# Variants of a minibinder against copper binding protein CusF

The target is copper binding protein CusF from Alphaproteobacteria.

Target sequence: MLRIATLLIFLATPLAAHEPGIGPNGGMRVDASPYRVELVPSGTVVNVYVTMDDESAVDTLTMTGTAILLIGGKPVRAPLAPTTPGVLSADTGVEIPADVKGAIQITGADGKTVQAKF

Starting binder sequence: SEIAEDFHIDMAVALPQVENMPAKDPRSRRKLERLLREFKRKLRELKREFDRIEEALRRGRIDEREHRRRMERLTRKFERFLREFAPKLERAAR

The two are predicted to dock like this:
Amino acid sequence: MLRIATLLIFLATPLAAHEPGIGPNGGMRVDASPYRVELVPSGTVVNVYVTMDDESAVDTLTMTGTAILLIGGKPVRAPLAPTTPGVLSADTGVEIPADVKGAIQITGADGKTVQAKF
Amino acid sequence: SEIAEDFHIDMAVALPQVENMPAKDPRSRRKLERLLREFKRKLRELKREFDRIEEALRRGRIDEREHRRRMERLTRKFERFLREFAPKLERAAR
């Protein structure tokens, strides 16, 4: 499924990295072609809103993912799971700062993994 | 600093990529498990170096310019390791 090229993608910053902007749900939104990914922390839960680049809907039920967030200077890894249409969520078990840095890795139905850095 | 945060995140995201490599049969699984141990050893080495660089900045032994230079070298070391390691993963998964 995931290949060598996928491993190296995570070091190839700032590939498709777009300067973050405020998304429609109030969080940081970045490009992770073919998707746009918005990171919205809320307490201990992070909500990740996913659309296609053209803003069309994405079926998140077919996706898997991982959130890696720097909290208190330490990376916290939490699995993302679909919660509502267009949203993947993870409960980190710890309070998440609004300006958290980190990465979201998502794998679509085609088995390809993309990464969004925040 | 941004470069140190990026490096920390990059190490953290790389580990699950290796951990979750699919194994098509038991031989591939054994090879991937050996490679994962090698990968973890390298990550521990890099983490120790990272911690030393962060400590040096925190204690004032180096300034921000020297910190950036050391972090850049550490990042290149990690990148070189991944480039050398990736073909091993590909062969083991085949």
């Amino acid at each position: 499924m995931l290949r060598i090229a996928t491993l190296l993608i995570f070091l190839a910053t700032p590939l498709a990295a777009h300067e973050p902007g405020i998304g429609p749900n109030g969080g940081m939104r970045v490009d992770a072609s073919p998707y746009r990914v918005e990171l919205v922390p809320s307490g201990t839960v992070v909500n990740v809103y996913v659309t296609m680049d053209d803003e069309s809907a994405v079926d998140t039920l077919t996706m898997t993912g991982t959130a890696i967030l720097l909290i208190g200077g330490k990376p916290v890894r939490a699995p993302l799971a679909p919660t509502t249409p267009g949203v993947l969520s993870a409960d980190t078990g710890v309070e998440i700062p609004a300006d958290v840095k980190g990465a979201i890795q998502i794998t679509g139905a085609d088995g390809k993994t993309v990464q969004a850095k925040f | 600093s941004e470069i140190a945060e990026d490096f920390h995140i990059d190490m953290a995201v790389a580990l699950p990529q290796v951990e979750n490599m699919p194994a098509k049969d038991p031989r591939s699984r054994r090879k991937l498990e050996r490679l994962l141990r090698e990968f973890k050893r390298k990550l521990r080495e890099l983490k120790r170096e990272f911690d030393r660089i962060e400590e040096a900045l925190r204690r004032g032994r180096i300034d921000e310019r020297e910190h950036r230079r050391r972090m850049e070298r550490l990042t290149r070391k990690f990148e070189r390791f991944l480039r050398e390691f990736a073909p091993k993963l590909e062969r083991a998964a085949r």

All structures and the effect of every swap are inferred from computational predictions, not measured.

## V13Y

V13Y is predicted to impair binding severely. In the starting design, V13 on binder helix 1 rests against target F10 and I68 and forms a backbone hydrogen bond to target Q105. With tyrosine, the binder cannot be placed reliably, suggesting too little room for a large ring. The starting design remains the running best.

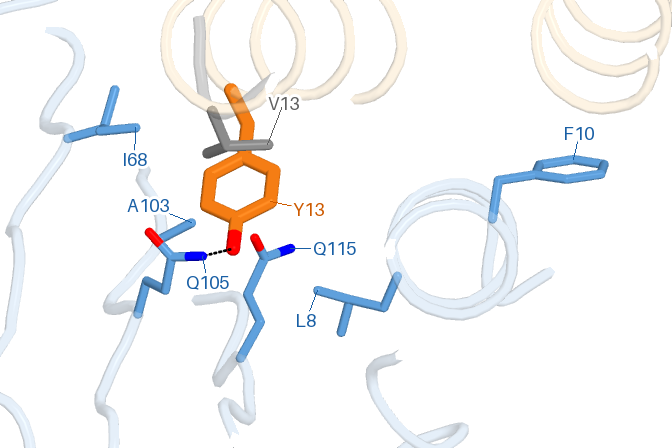
V13Y near target F10, I68 and Q105, with the old side chain gray, the new one orange and target residues blue. The close-ups each come from a single predicted structure, whose polar contacts are dashed; the description keeps to bonds found in a majority of the models.

## E19P

E19P is predicted to impair binding and is dropped. Binder E19, in helix 1, forms a salt bridge with target R77, whereas the variant has no dependable docked position. Proline removes the charge and can distort a helix, and either effect could be responsible.

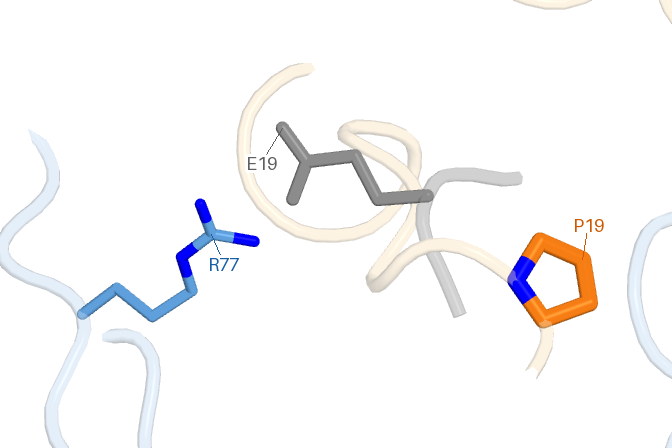
E19P laid onto the earlier design's pose, beside target R77.

## R83V

Predicted binding is essentially unchanged by R83V, in helix 3. The arginine only grazes target L8, and valine makes no lasting contact, so this position probably contributes little. The running best keeps R83.

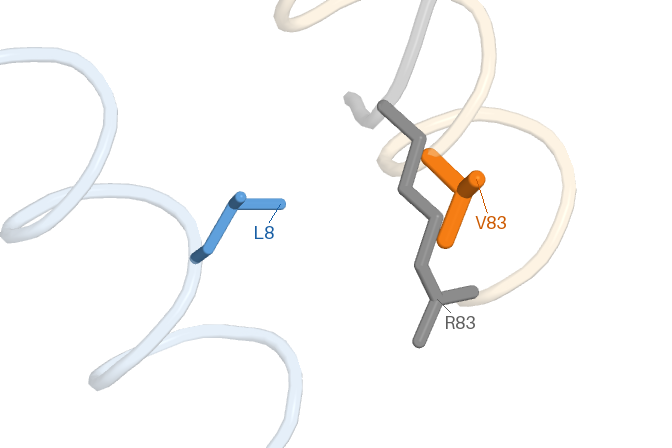
R83V beside target L8.

## D6L

The helix 1 swap D6L is predicted to impair binding greatly and is not kept. Binder D6 pairs with the positive charge of target K117. Leucine cannot form that salt bridge, which may be why the variant's placement becomes uncertain.

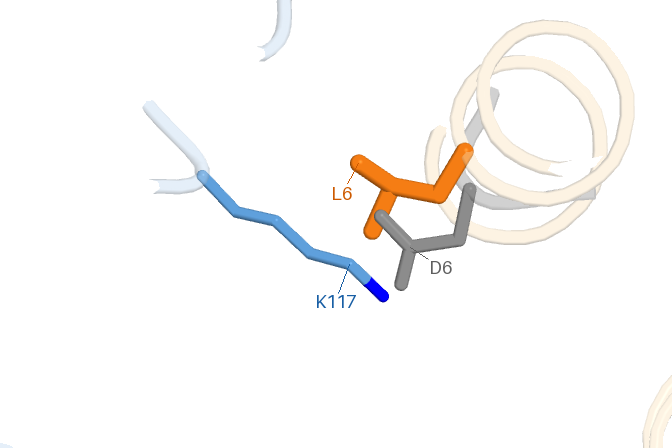
D6L beside target K117.

## D10N and P16K

Together, D10N and P16K are predicted to impair binding sharply, and both are dropped. On helix 1, binder D10 touches target L11 and forms a salt bridge with K117, while binder P16 lies against target R77. The variant yields no trustworthy complex. Asparagine gives up a charge pair and lysine may repel the arginine, but their effects cannot be separated.

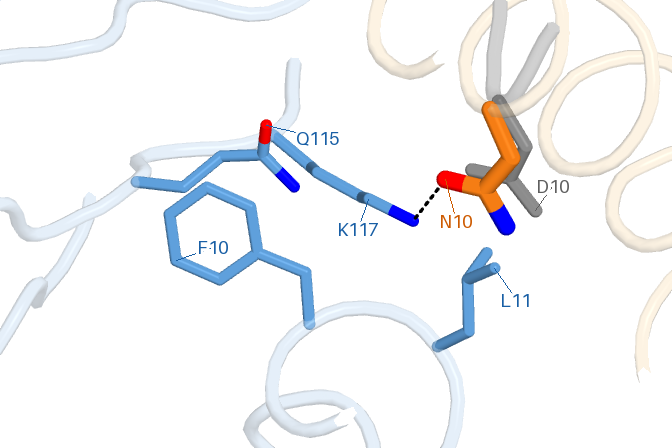
D10N near target L11 and K117.

## Q17T

Q17T is predicted to improve binding and becomes the running best. Binder Q17, in helix 1, contacts target L7. Threonine keeps that contact, adds target L8 and hydrogen bonds to target Q105. Its methyl and hydroxyl groups plausibly suit this mix of nonpolar and polar neighbors.

The binder also shifts. Its V13, E79 and A86 gain contacts with target L11, A12 and A5, respectively. Binder D6 loses its salt bridge to target K117, and binder L82 and E90 leave target L11 and I4, so the benefit may not be purely local.

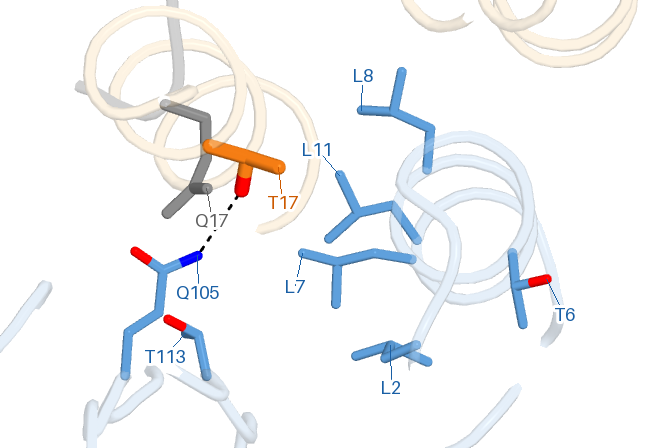
Q17T near target L7, L8 and Q105.

## L82F

L82F, in helix 3, is predicted to impair binding and is discarded. In the running best, binder L82 sits against target A12, but phenylalanine finds no consistent partner, perhaps because its rigid ring fits less well. Binder D6 regains its salt bridge to target K117 and binder V13 reaches target Q115, apparently without making up the loss.

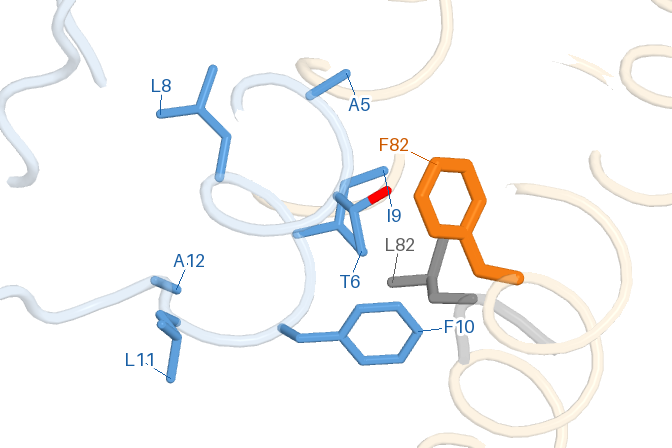
L82F near target L8, L11 and A12.

## A14L and M21V

The variant carrying A14L and M21V is predicted to impair binding severely, so neither swap is retained. Binder A14, in helix 1, just brushes target L11, and the binder's loop residue M21 rests on target I4. After the swaps, the docking is unresolved. Leucine may crowd the interface, or valine may lack methionine's reach, but neither is tested alone.

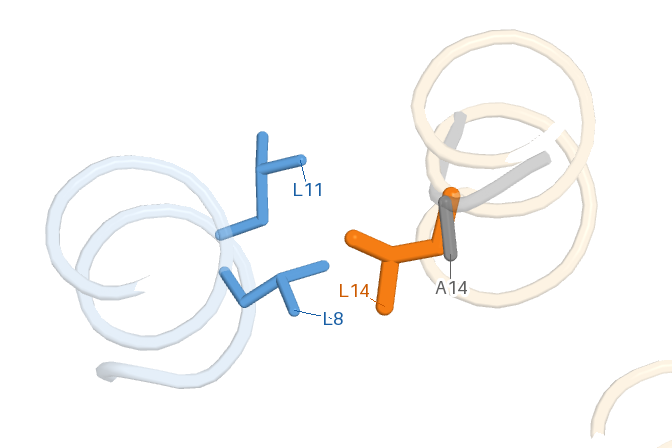
A14L near target L8 and L11.

## V13K

V13K is predicted to impair binding strongly and is set aside. Binder V13 now nestles among target L11, I68 and Q105, while the lysine variant cannot be positioned with confidence. A long, charged side chain probably fits this partly nonpolar site poorly, and the result with tyrosine also points to limited space.

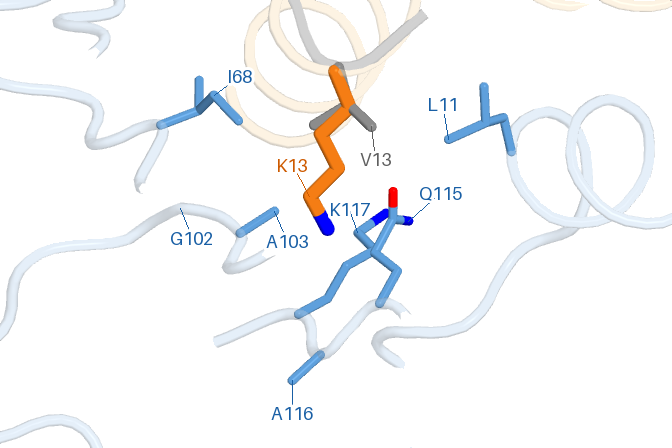
V13K laid onto the earlier design's pose, near target L11, I68 and K117.

## D6L in the Q17T background

Repeated with T17 present, D6L is again predicted to impair binding greatly, and D6 stays. Here both aspartate and leucine make only marginal contact with target K117, so the contacts do not explain the loss. Longer-range attraction between acid and lysine is one possibility.

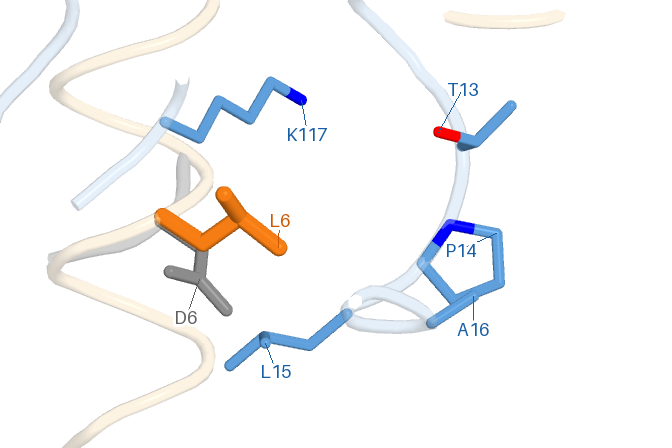
D6L near target P14, L15 and K117.

## P16V

P16V is predicted to improve binding and is carried forward. Binder P16 contacts only target R77, whereas valine also covers T66 and I68 on the target's strands. Elsewhere, binder H8 gains a hydrogen bond to the backbone of target G73. The branched side chain likely fits the strand surface better, and replacing proline may also steady helix 1.

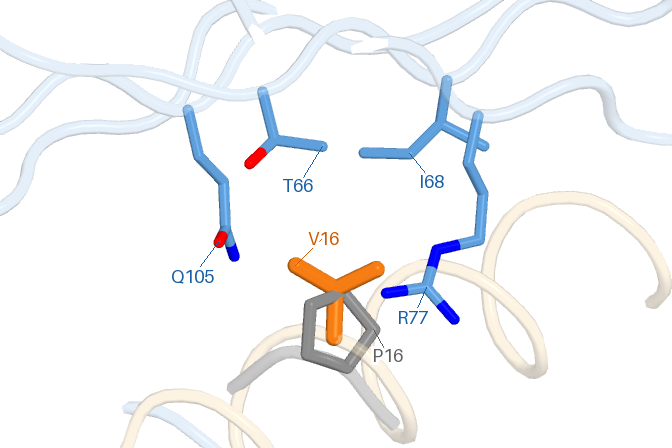
P16V near target T66, I68 and R77.

## E90L

In helix 3, E90L is predicted to impair binding and is not adopted. Glutamate lies against target L2 and A5, while leucine meets target L2, I4 and L7. Binder T17 gains target F10, but binder V13, E79 and A86 lose their contacts with target L11, A12 and A5. These losses may outweigh the new hydrophobic packing.

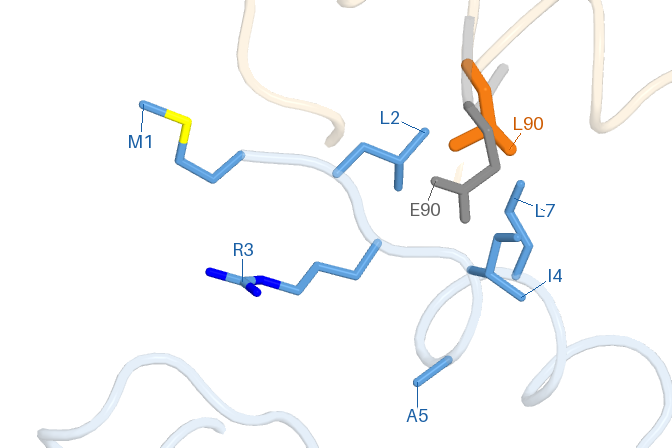
E90L near target L2, I4, A5 and L7.

## V13A

V13A is predicted to improve binding greatly, giving a new running best. Valine presses against target L11 and I68. Alanine gives up those contacts and forms a backbone hydrogen bond to target Q105, while binder L89 gains contact with target I4. A smaller side chain probably lets helix 1 sit closer to the target, which agrees with the poor showing of both tyrosine and lysine.

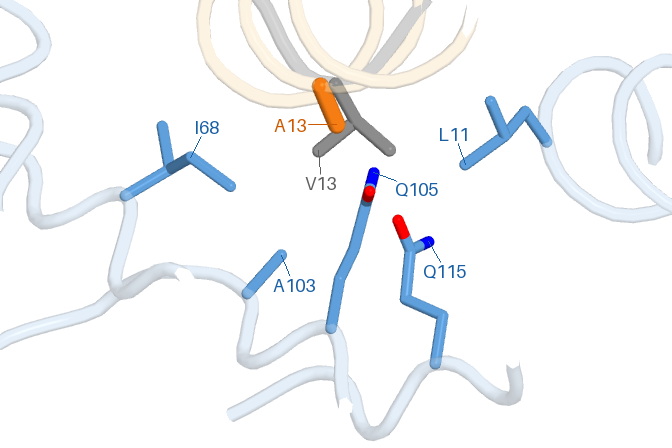
V13A near target L11, I68 and Q105.

## E5D and H8L

Combined, the helix 1 swaps E5D and H8L are predicted to improve binding, and both enter the running best. Binder D5 preserves glutamate's contact with target L70 and its salt bridge to target K101. At binder position 8, leucine loses histidine's hydrogen bond to target G73, keeps target P75 and adds target L70. Leucine seems well matched to this nonpolar patch, although the gain cannot be assigned to either swap alone.

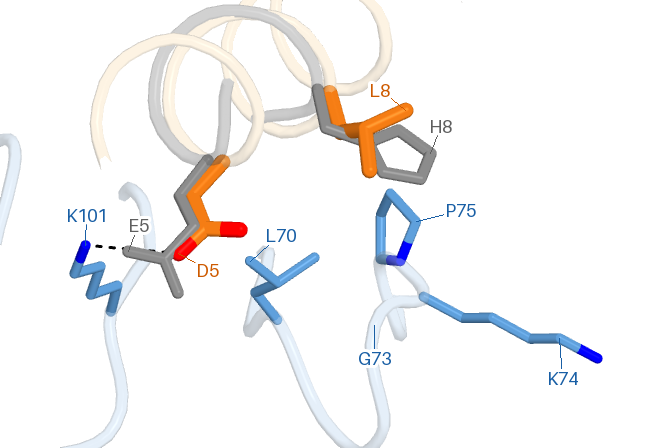
H8L and E5D near target L70, G73, P75 and K101.

## D5K and V16H

D5K with V16H is predicted to impair binding severely, and the pair is discarded. Binder K5 still touches target L70 but loses the salt bridge to target K101, which pairs with binder E2 instead. Binder H16 contacts and hydrogen bonds to target T66 and R77 but no longer covers I68. Like charges at position 5, lost nonpolar packing at position 16, or both could account for the decline.

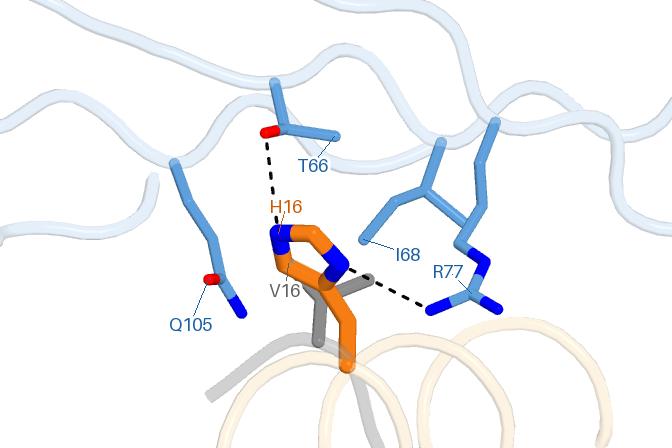
V16H near target T66, I68 and R77.

## A86G

A86G leaves predicted binding about the same, and the running best keeps alanine. This helix 3 residue skims target L8, and glycine has similarly faint contact with target A5 and L8. The methyl group appears to matter little at this edge of the interface.

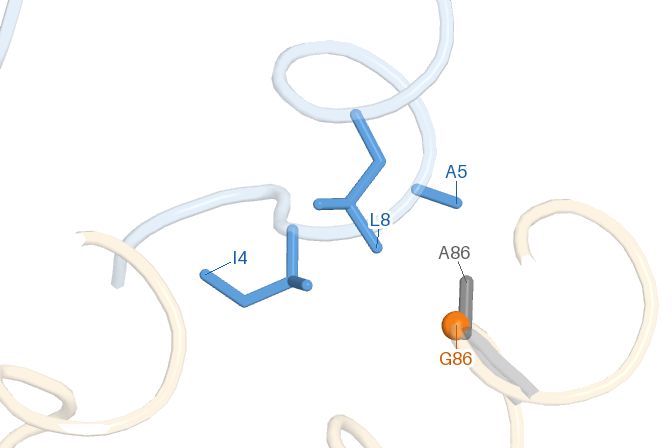
A86G near target A5 and L8.

## E90Y

E90Y has no clear effect on predicted binding and is not carried forward. Binder E90 now hydrogen bonds to the backbone of target A5. Tyrosine instead bonds to the backbone of target L8 and I9 and leans on that leucine. The binder moves, bringing its F78 onto target I4 and its E79 onto target L2 and I4, while binder T17 and M21 lose target L7 and I4. The gains and losses seem to cancel.

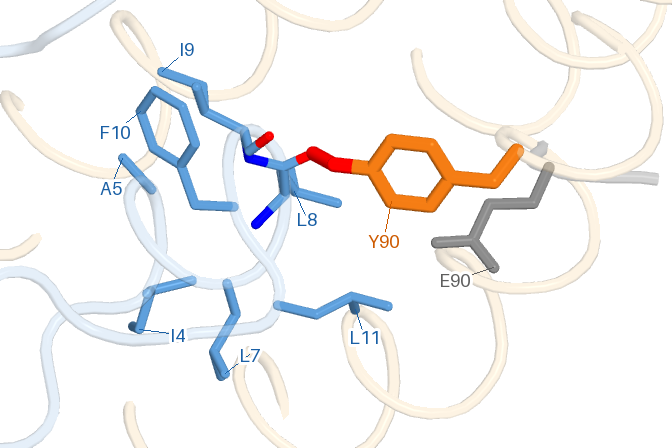
E90Y near target A5, L8 and I9.

## V16L

With V16L, predicted binding is roughly unchanged, so valine stays. Leucine retains target T66, I68 and R77 and extends to Q105. Binder A12 gains target I68, while binder T17 loses target L7. The site appears to accept either aliphatic side chain, with no net benefit from the larger one.

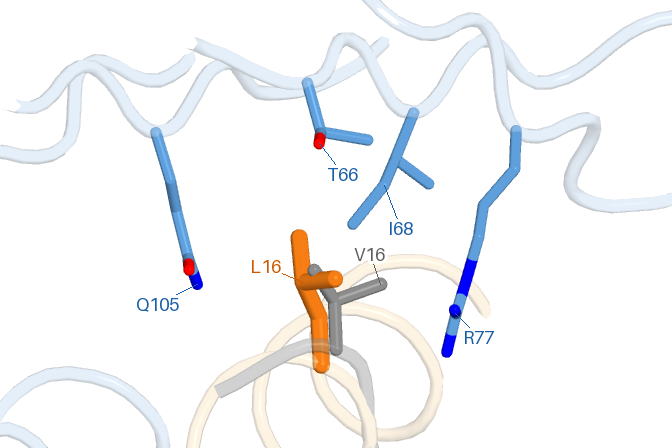
V16L near target T66, I68, R77 and Q105.

## The design with E5D, H8L, V13A, P16V and Q17T

The best design overall carries these five swaps, all in helix 1. Together they are predicted to improve binding greatly over the start, and the interface is modelled with confidence.

Final binder sequence: SEIADDFLIDMAAALVTVENMPAKDPRSRRKLERLLREFKRKLRELKREFDRIEEALRRGRIDEREHRRRMERLTRKFERFLREFAPKLERAAR

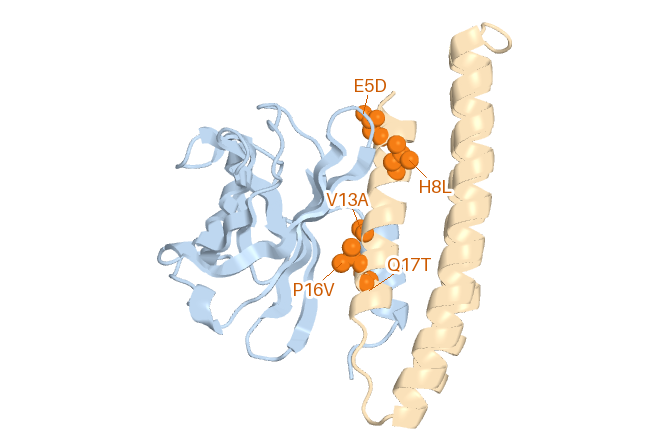
The whole final complex, with the target pale blue, the binder pale orange and side chains that differ from the start as orange spheres.

## What CusF wants from a binder

The predictions favor an interface carried by binder helix 1 against the target's strands. Binder position 13 does best when small, with alanine's backbone bonding to target Q105. Position 16 suits valine or leucine over target T66, I68 and R77, and threonine at 17 links target L7 and Q105. Nonpolar binder L8, I9 and A12 cover the patch around target L70 and P75.

Acidic binder residues flank this surface: D5 pairs with target K101, D6 and D10 with target K117, and E19 with target R77. Binder M21, L82, E90 and A93 engage the target's N-terminal segment, where no tested swap improves predicted binding, and binder positions 83 and 86 tolerate the smaller residues tried.

The predictions argue against large side chains at binder position 13, leucine at 6 or 90, proline at 16 or 19, and phenylalanine at 82. They also disfavor D10N with P16K, D5K with V16H, and A14L with M21V, though only as pairs.